Substitutions in a minibinder against an FkbM family methyltransferase

The target is an FkbM family methyltransferase from Phascolarctobacterium succinatutens.

Target sequence: MPVTTIDSVAAGRQMTMIKMDVEGAEVQAIFGGRQTIGSCKPKLFVAAYHYDIDLFRLPLLLWELVPEYKIYLRKHPYVPAWELNFICIEK

Starting binder sequence: VSERFLEVLSRIIADDDEDDEDQEEIDAFMREVQKRESRRRRLSPHPIGGITIYVDLDDPNVLFVEAP

A model of the two together, with the target as the first chain:
Amino acid sequence: MPVTTIDSVAAGRQMTMIKMDVEGAEVQAIFGGRQTIGSCKPKLFVAAYHYDIDLFRLPLLLWELVPEYKIYLRKHPYVPAWELNFICIEK
Amino acid sequence: VSERFLEVLSRIIADDDEDDEDQEEIDAFMREVQKRESRRRRLSPHPIGGITIYVDLDDPNVLFVEAP
């Protein structure tokens, strides 16, 4: 059965912005968008607070797709537990 | 300690290491994300499995990926 992925929804369009907050499935979401991310290099907002290991493995995965991404770590000021997010911008 | 872990720590840019132009760009990006996300009726859902991919109806080059 086909599975909806970022690549399938993007359908070859030039994606400019993607936010991912999938309750710890961010690695899987990035993998399903690997063609779109690698080719379009959109600005990304990726949740990094669901699993501690995501602070480590998400940047490594994203740099494998776009070696030139600048990856910024940001805190959301209005949420308890100081939600951490990666902001990825090609420079 | 893994060498890859040290590479990640040294390369990620924290708030206090950002220059003013980057900070403005990131702040503008985060505001745009929040604005579009707050307009739920302007997001077209594509559900499957445990996730939904939303396409912004006002700019179909913008995606939001969520789990319930």

However plausible they seem, all the structures and binding effects described here are computed, not measured.

1. The starting binder's Val8 rests on target Phe56, Pro59, Leu60 and Trp63, its Ile13 makes backbone hydrogen bonds with target Ile71 and Leu73, and its Gln23 grazes target Arg74. Which way do V8Y, I13G and Q23R shift affinity? Neither way: predicted affinity is about the same, and the start remains the running best. Tyr8 hydrogen-bonds to the backbone of target Leu55 and reaches Phe86, while Gly13 and Arg23 make no lasting contact. Gains and losses may cancel.

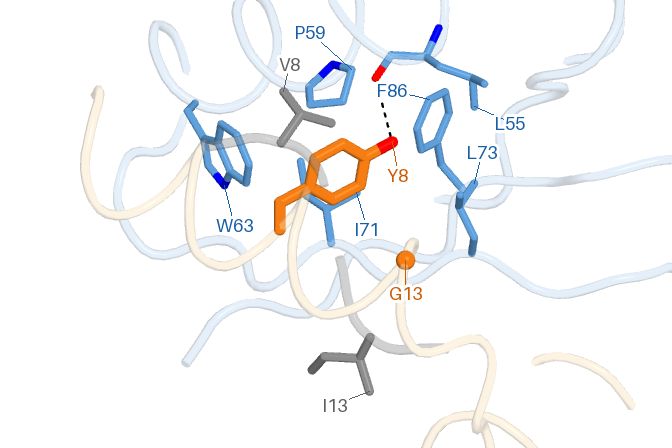
V8Y and I13G near target Leu55, Trp63, Ile71 and Leu73, with the old binder overlaid on the new pose, old side chains gray, new ones orange and target residues blue. Throughout, dashed lines are the polar contacts of just the one model drawn; the text counts only contacts that most of the models share.

2. Binder Asp22 contacts target Tyr72 and Lys91, Val33 touches target Met17 and Lys19, and Leu63 lies against target Met15 and Ile18. Are D22S, V33D and L63I favorable together? No, they are predicted to be strongly unfavorable. Ser22 trades a salt bridge for a hydrogen bond, Asp33 pairs with target Lys19 but leaves Met17, and Ile63 exchanges target Ile18 for Ala10. The new polar contacts probably cannot repay the lost hydrophobic packing.

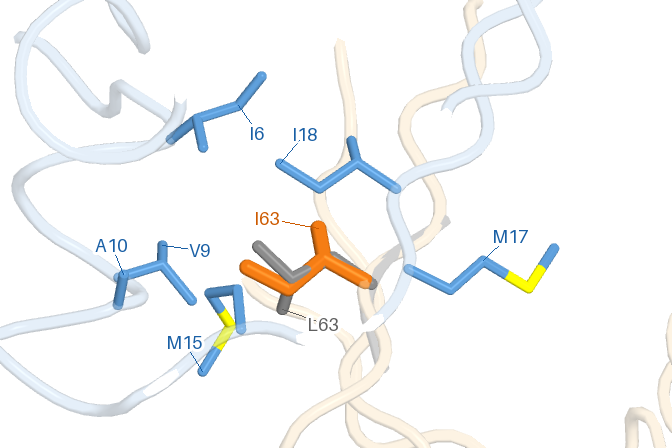
L63I among target Ala10, Met15, Met17 and Ile18.

3. Phe5, in the binder's first helix, touches target Phe56, and Ile48, in a binder loop, touches target Thr4. Does binding go up, go down or stay flat after F5R and I48A? Predicted binding goes up, and this becomes the running best. Both new residues keep the same partners, and binder His46 gains contact with target Val9. The smaller alanine may let the loop settle, but the contacts do not clearly explain the gain.

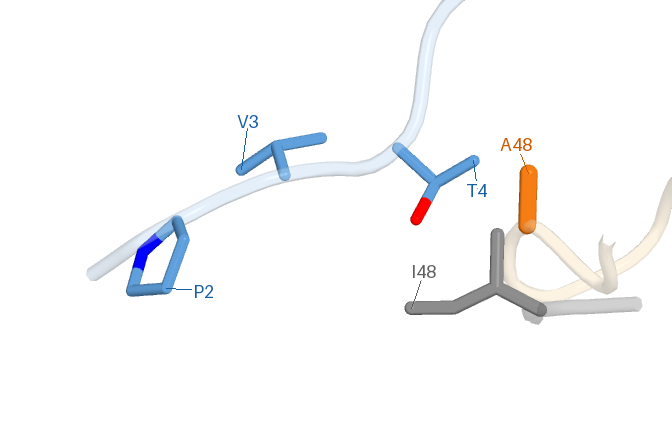
I48A beside target Pro2, Val3 and Thr4.

4. In the binder's third strand, Leu63 and Val65 pair with the backbone of target Met17, Lys19 and Asp21, while their side chains cover target Ile6, Met15, Ile18, Met20 and Val22. In which direction do L63I and V65Q move affinity? Sharply downward, by prediction. Neither position holds on to the target. Since Ile63 keeps its backbone bonds in trial 2, polar glutamine on a hydrophobic surface is the likelier cause of the separation, though it is not tested alone.

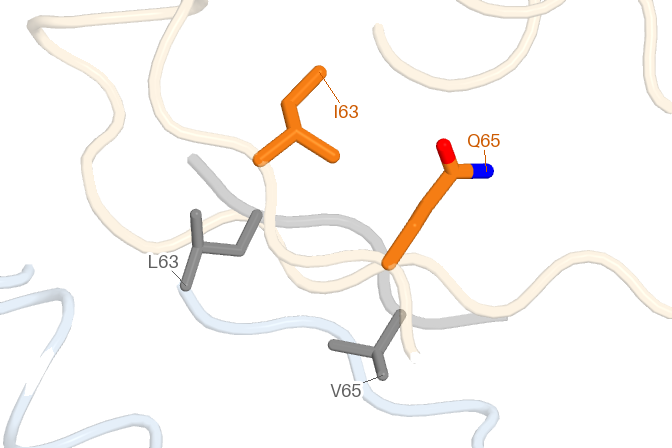
V65Q and L63I, with the old binder overlaid on the new pose.

5. Phe29, in the binder's second helix, sits among target Met17, Lys43, Leu44, Phe45 and Ile87. Binder Arg5 touches target Phe56, and Ile51 touches target Val22. Would R5L, F29W and I51M help binding? No, modelled binding weakens. All three keep their partners, while binder Glu25 loses its packing against target Ile89. Bulky tryptophan might nudge the helix, but the contacts leave the cause unclear.

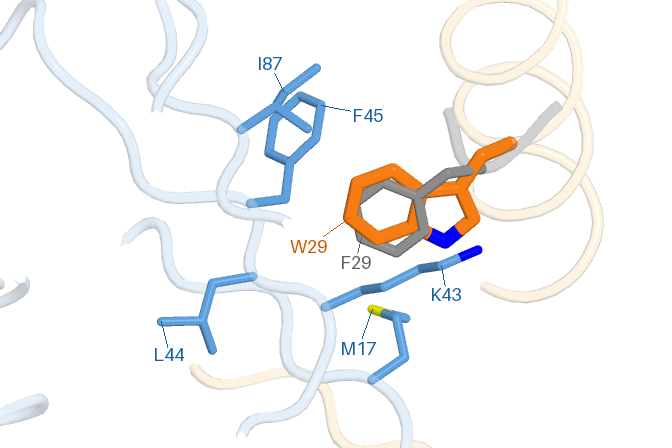
F29W among target Met17, Lys43, Phe45 and Ile87.

6. Binder Asp15 leans on target Arg74, Glu37 forms a salt bridge with target Lys19, and loop residue Ile51 touches target Val22. Up, down or flat: where does binding go with D15P, E37L and I51F? Up, in the prediction, and all three substitutions join the running best. Phe51 extends from target Val22 to Ala25 and Ala29, Leu37 lies along target Lys19 without the salt bridge, and Pro15 only brushes the target. The ring's wider hydrophobic coverage is a plausible benefit, although its share cannot be separated.

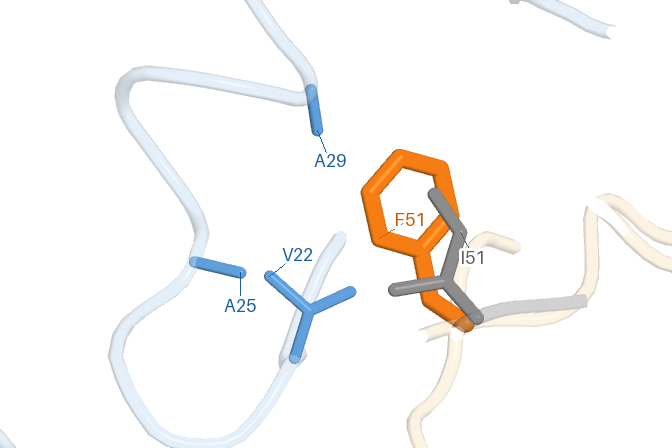
I51F beside target Val22, Ala25 and Ala29.

7. Binder Arg4 touches target Leu60, Ile13 lies on target Lys70 and Tyr72, and Met30 meets target Phe45 and Pro77. How should R4I, I13F and M30V shift affinity? It is expected to fall steeply. Ile4 keeps its partner, Phe13 loses the backbone bonds and touches only target Leu73, and Val30 retains only target Phe45. Trial 1 loses the same bonds at no net cost, so the short, branched valine, a poor helix former, may share the blame.

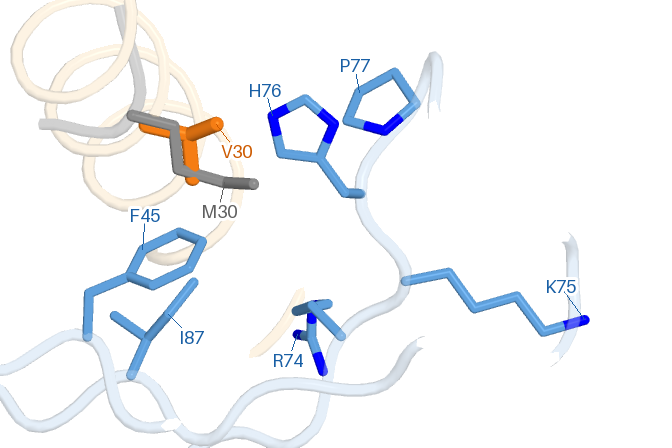
M30V near target Phe45, Arg74, Pro77 and Ile87.

8. Binder Arg11 lies against target Trp63 and hydrogen-bonds to the backbone of Pro67, while binder Phe29 covers the target strands around Phe45. Is the pair R11N and F29I a favorable change? No, computed binding is much weaker. Asn11 loses the hydrogen bond, and Ile29 keeps target Lys43 and Phe45 but gives up Met17, Leu44 and Ile87. Both replacements seem too short to span their sites.

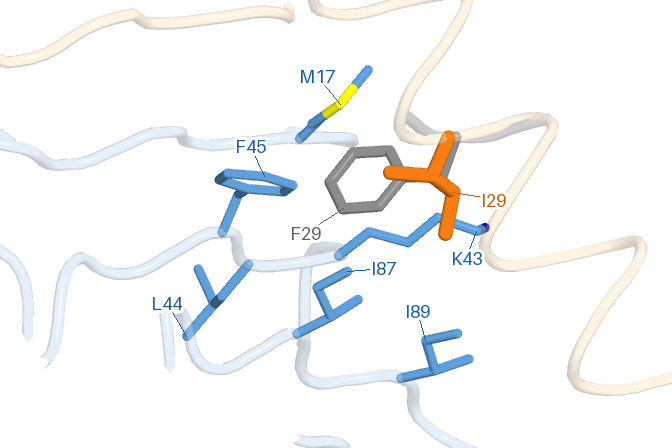
F29I near target Met17, Lys43, Phe45 and Ile87.

9. Binder Glu7 grazes target Leu60, Glu18 touches target Tyr72 and pairs with Arg74, and binder Leu63 rests on target Met15 and Ile18. Does binding rise, fall or hold after E7D, E18M and L63K? It is predicted to fall a long way. Asp7 and Lys63 make no stable contact, and Met18 keeps both partners without the salt bridge. A charge at hydrophobic position 63 probably disrupts the strand pairing, and the lost salt bridge may add to the cost.

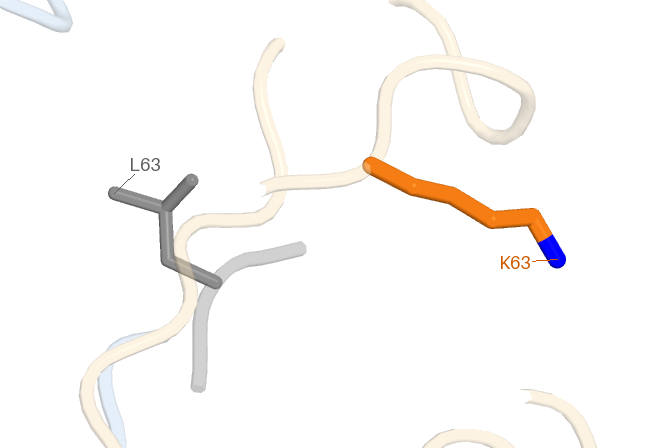
L63K, with the old binder overlaid on the new pose.

10. Binder Arg4 touches target Leu60, Val33 fits among target Met17, Lys19 and Phe45, and Pro60 rests on target Arg13. Which way do R4Y, V33F and P60Y push affinity? Far downward, by prediction. Tyr4 loses contact, and Tyr60 keeps only a backbone hydrogen bond. Phe33 adds target Ile18, but along the same binder helix Leu37 leaves target Lys19 and Glu25 loses its salt bridge to target Lys43. The large ring may wedge the helix out of place.

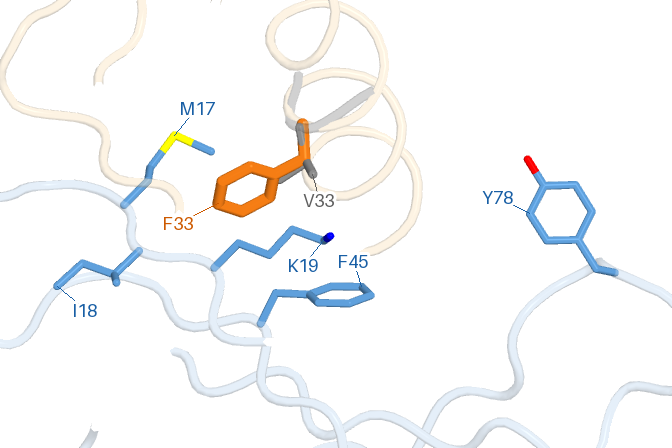
V33F among target Met17, Ile18, Lys19 and Phe45.

11. Binder Arg11 contacts target Trp63 and Pro67, Ile26 nestles among target Tyr72, Arg74 and Ile87, and binder Met30 touches target Phe45 and Pro77. Do R11D, I26K and M30E favor binding? No, they are expected to harm it greatly. Glu30 gains a salt bridge to target Arg74 and a hydrogen bond to His76, but Lys26 keeps only target Tyr72, and Asp11 comes away as the first helix sheds contacts. Charges seem to be poor replacements for the second helix's hydrophobic side chains.

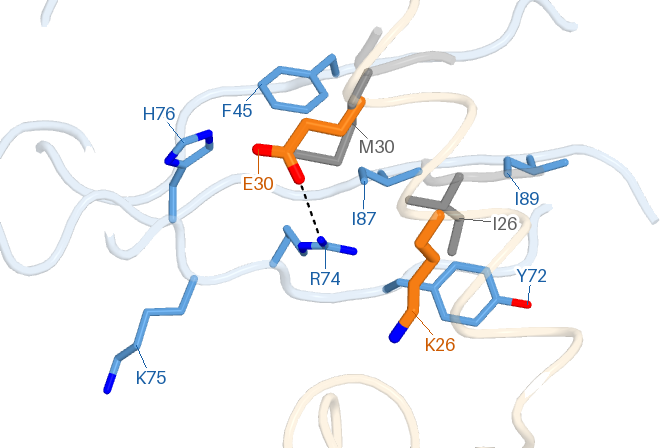
M30E and I26K near target Phe45, Tyr72, Arg74 and His76.

12. Binder Gln23 skims target Arg74, and Leu37 lies along target Lys19. Is binding higher, lower or level with Q23E and L37I? Lower, in the model. Both positions keep their contacts, so there is no clear local explanation. Elsewhere, binder Ile12 loses target Trp63 and Ile71, and binder Glu32 loses target Met17, which may reflect a shifted pose.

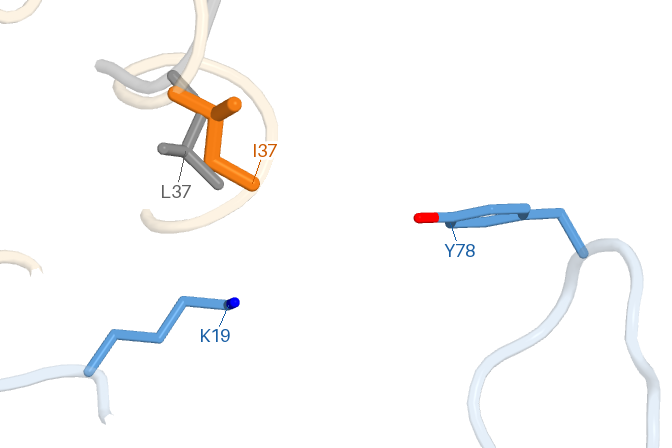
L37I beside target Lys19 and Tyr78.

13. Binder Phe29 spans the target patch that includes Met17, Leu44 and Ile87. Binder Glu32 also touches Met17, and Asp59 grazes target Thr16. In which direction do F29N, E32Q and D59K take affinity? Predicted affinity drops sharply. Asn29 no longer reaches target Leu44 or Ile87, and Gln32 and Lys59 have no lasting partners. As in trial 8, removing the ring probably leaves hydrophobic surface poorly covered.

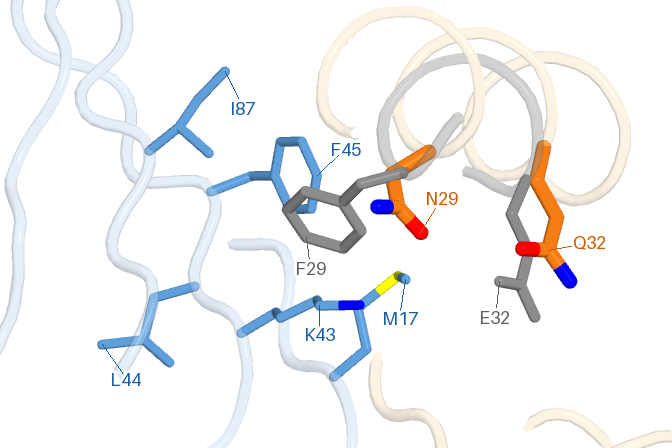
F29N and E32Q near target Met17, Leu44, Phe45 and Ile87.

14. Binder Glu18 rests on target Tyr72 and forms a salt bridge with Arg74, while binder Glu32 touches target Met17. Would E18D and E32I be favorable? No, computed binding is far poorer. Neither new residue stays in contact, and binder Glu25 and Asp27 lose salt bridges to target Lys43 and Arg74, respectively. Aspartate has glutamate's charge but is one carbon shorter, so reach may matter at position 18, though Ile32 could also be responsible.

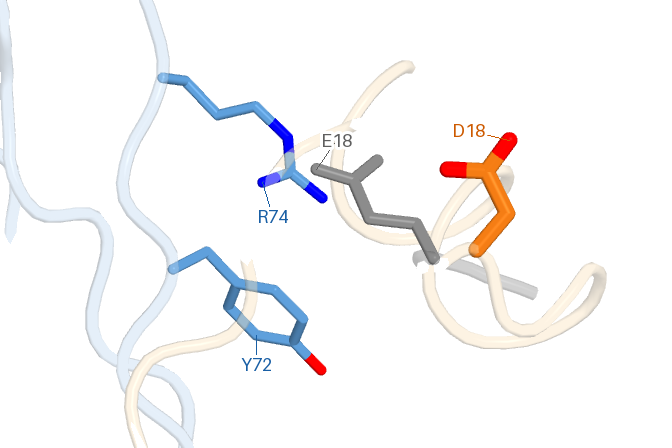
E18D near target Tyr72 and Arg74.

15. Binder Val8 touches target Phe56, Pro59 and Leu60; binder Ile12 touches target Pro59, Trp63, Ile71 and Phe86; and binder Val33 sits by target Phe45. Up, down or flat after V8Y, I12V and V33I? Predicted binding goes down. Tyr8 moves to target Trp63 and Ile71, Val12 keeps only Ile71, and Ile33 retains valine's partners. Tyr8 is tolerated in trial 1 alongside Ile12, so the trouble may lie in shortening position 12 or in the combination.

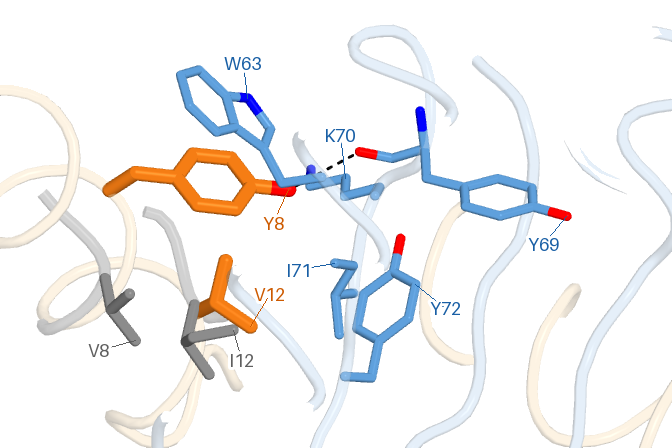
V8Y and I12V near target Trp63 and Ile71, with the old binder overlaid on the new pose.

16. Binder Glu25 forms salt bridges with target Lys43 and Lys91, Glu32 touches target Met17, and Ala48 touches target Thr4. How do E25F, E32I and A48L shift affinity? Strongly downward, in the prediction. Phe25 lies against target Lys43 and Ile89 but cannot form salt bridges, Ile32 again lacks a partner, and Leu48 merely brushes target Met1. Losing an acid between two lysines is a likely cost, although E32I also appears in the large drop of trial 14.

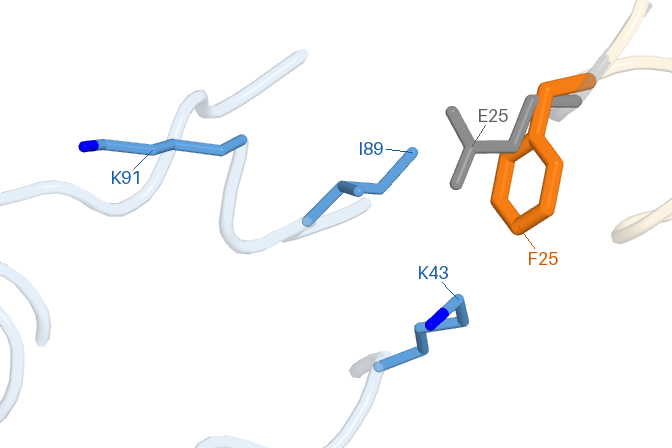
E25F beside target Lys43, Ile89 and Lys91.

17. Binder Val1 and Ala14, in loops, and Lys35, in the second helix, have no lasting contact with the target. Are V1Q, A14L and K35R favorable? Yes, predicted binding improves, and this becomes the running best. Leu14 now reaches target Leu73, while Gln1 and Arg35 stay off the interface. Added hydrophobic contact is the simplest explanation, though no variant isolates it.

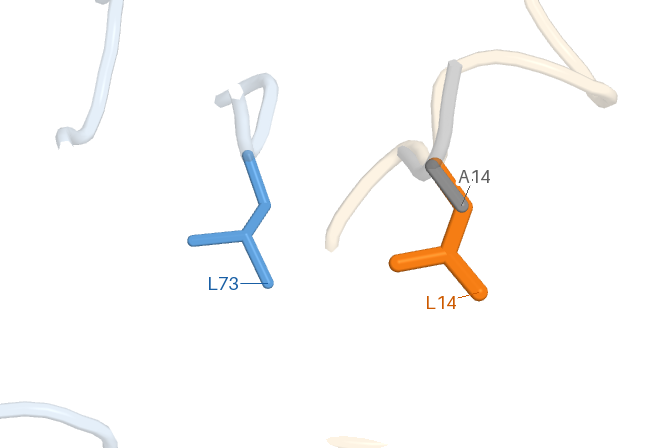
A14L beside target Leu73.

18. Binder Ile13 lies on target Lys70 and Tyr72, Met30 now meets target Phe45, Arg74 and Ile87, and binder Ala48 touches target Thr4. Does binding rise, fall or hold with I13W, M30F and A48S? Modelled binding falls. Trp13 preserves the old contacts and Phe30 adds target His76 and Pro77, but Ser48 leaves Thr4. Binder His46 also loses target Val9, and Ala67 loses its backbone bond to target Asp21. These losses may outweigh the extra aromatic packing.

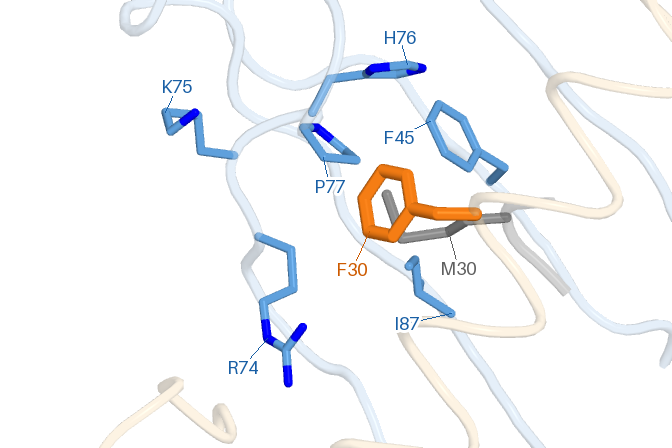
M30F among target Phe45, Arg74, His76, Pro77 and Ile87.

The best design comes from trial 17 and carries V1Q, F5R, A14L, D15P, K35R, E37L, I48A and I51F. It is predicted to bind far better than the start, and its interface is modelled with confidence.

Final binder sequence: QSERRLEVLSRIILPDDEDDEDQEEIDAFMREVQRRLSRRRRLSPHPAGGFTIYVDLDDPNVLFVEAP

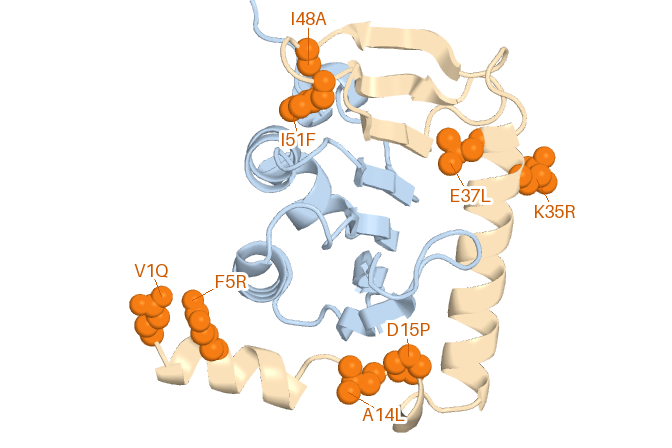
The final complex, with the target pale blue, the binder pale orange and side chains that differ from the start as orange spheres.

Against this target, the predictions favor closely fitted hydrophobic side chains bordered by acids, although every trial combines substitutions and single-position preferences are inferred. In the binder's second helix, they favor Ile26, Phe29, Met30 and a compact Val33 over the target surface around Phe45 and Ile87. Nearby, binder Glu18, Asp22, Glu25 and Asp27 complement target Lys43, Arg74 and Lys91. In the third strand, they favor nonpolar Leu63 and Val65, whose backbones pair with the target strand from Met17 to Asp21. Near the binder's N-terminus, Val8, a long Arg11 and Ile12 cover the target helix bearing Pro59 and Trp63.

At the edges, predicted gains accompany a leucine at binder position 14, an alanine at 48 and a phenylalanine at 51. The predictions disfavor charged or polar residues at 26, 30, 33, 63 and 65, a smaller side chain at 29, and shortening the acid at 18 or removing those at 18 and 25. They also disfavor designs with extra aromatic bulk at 29, 30 or 33, even when the larger ring touches more of the target.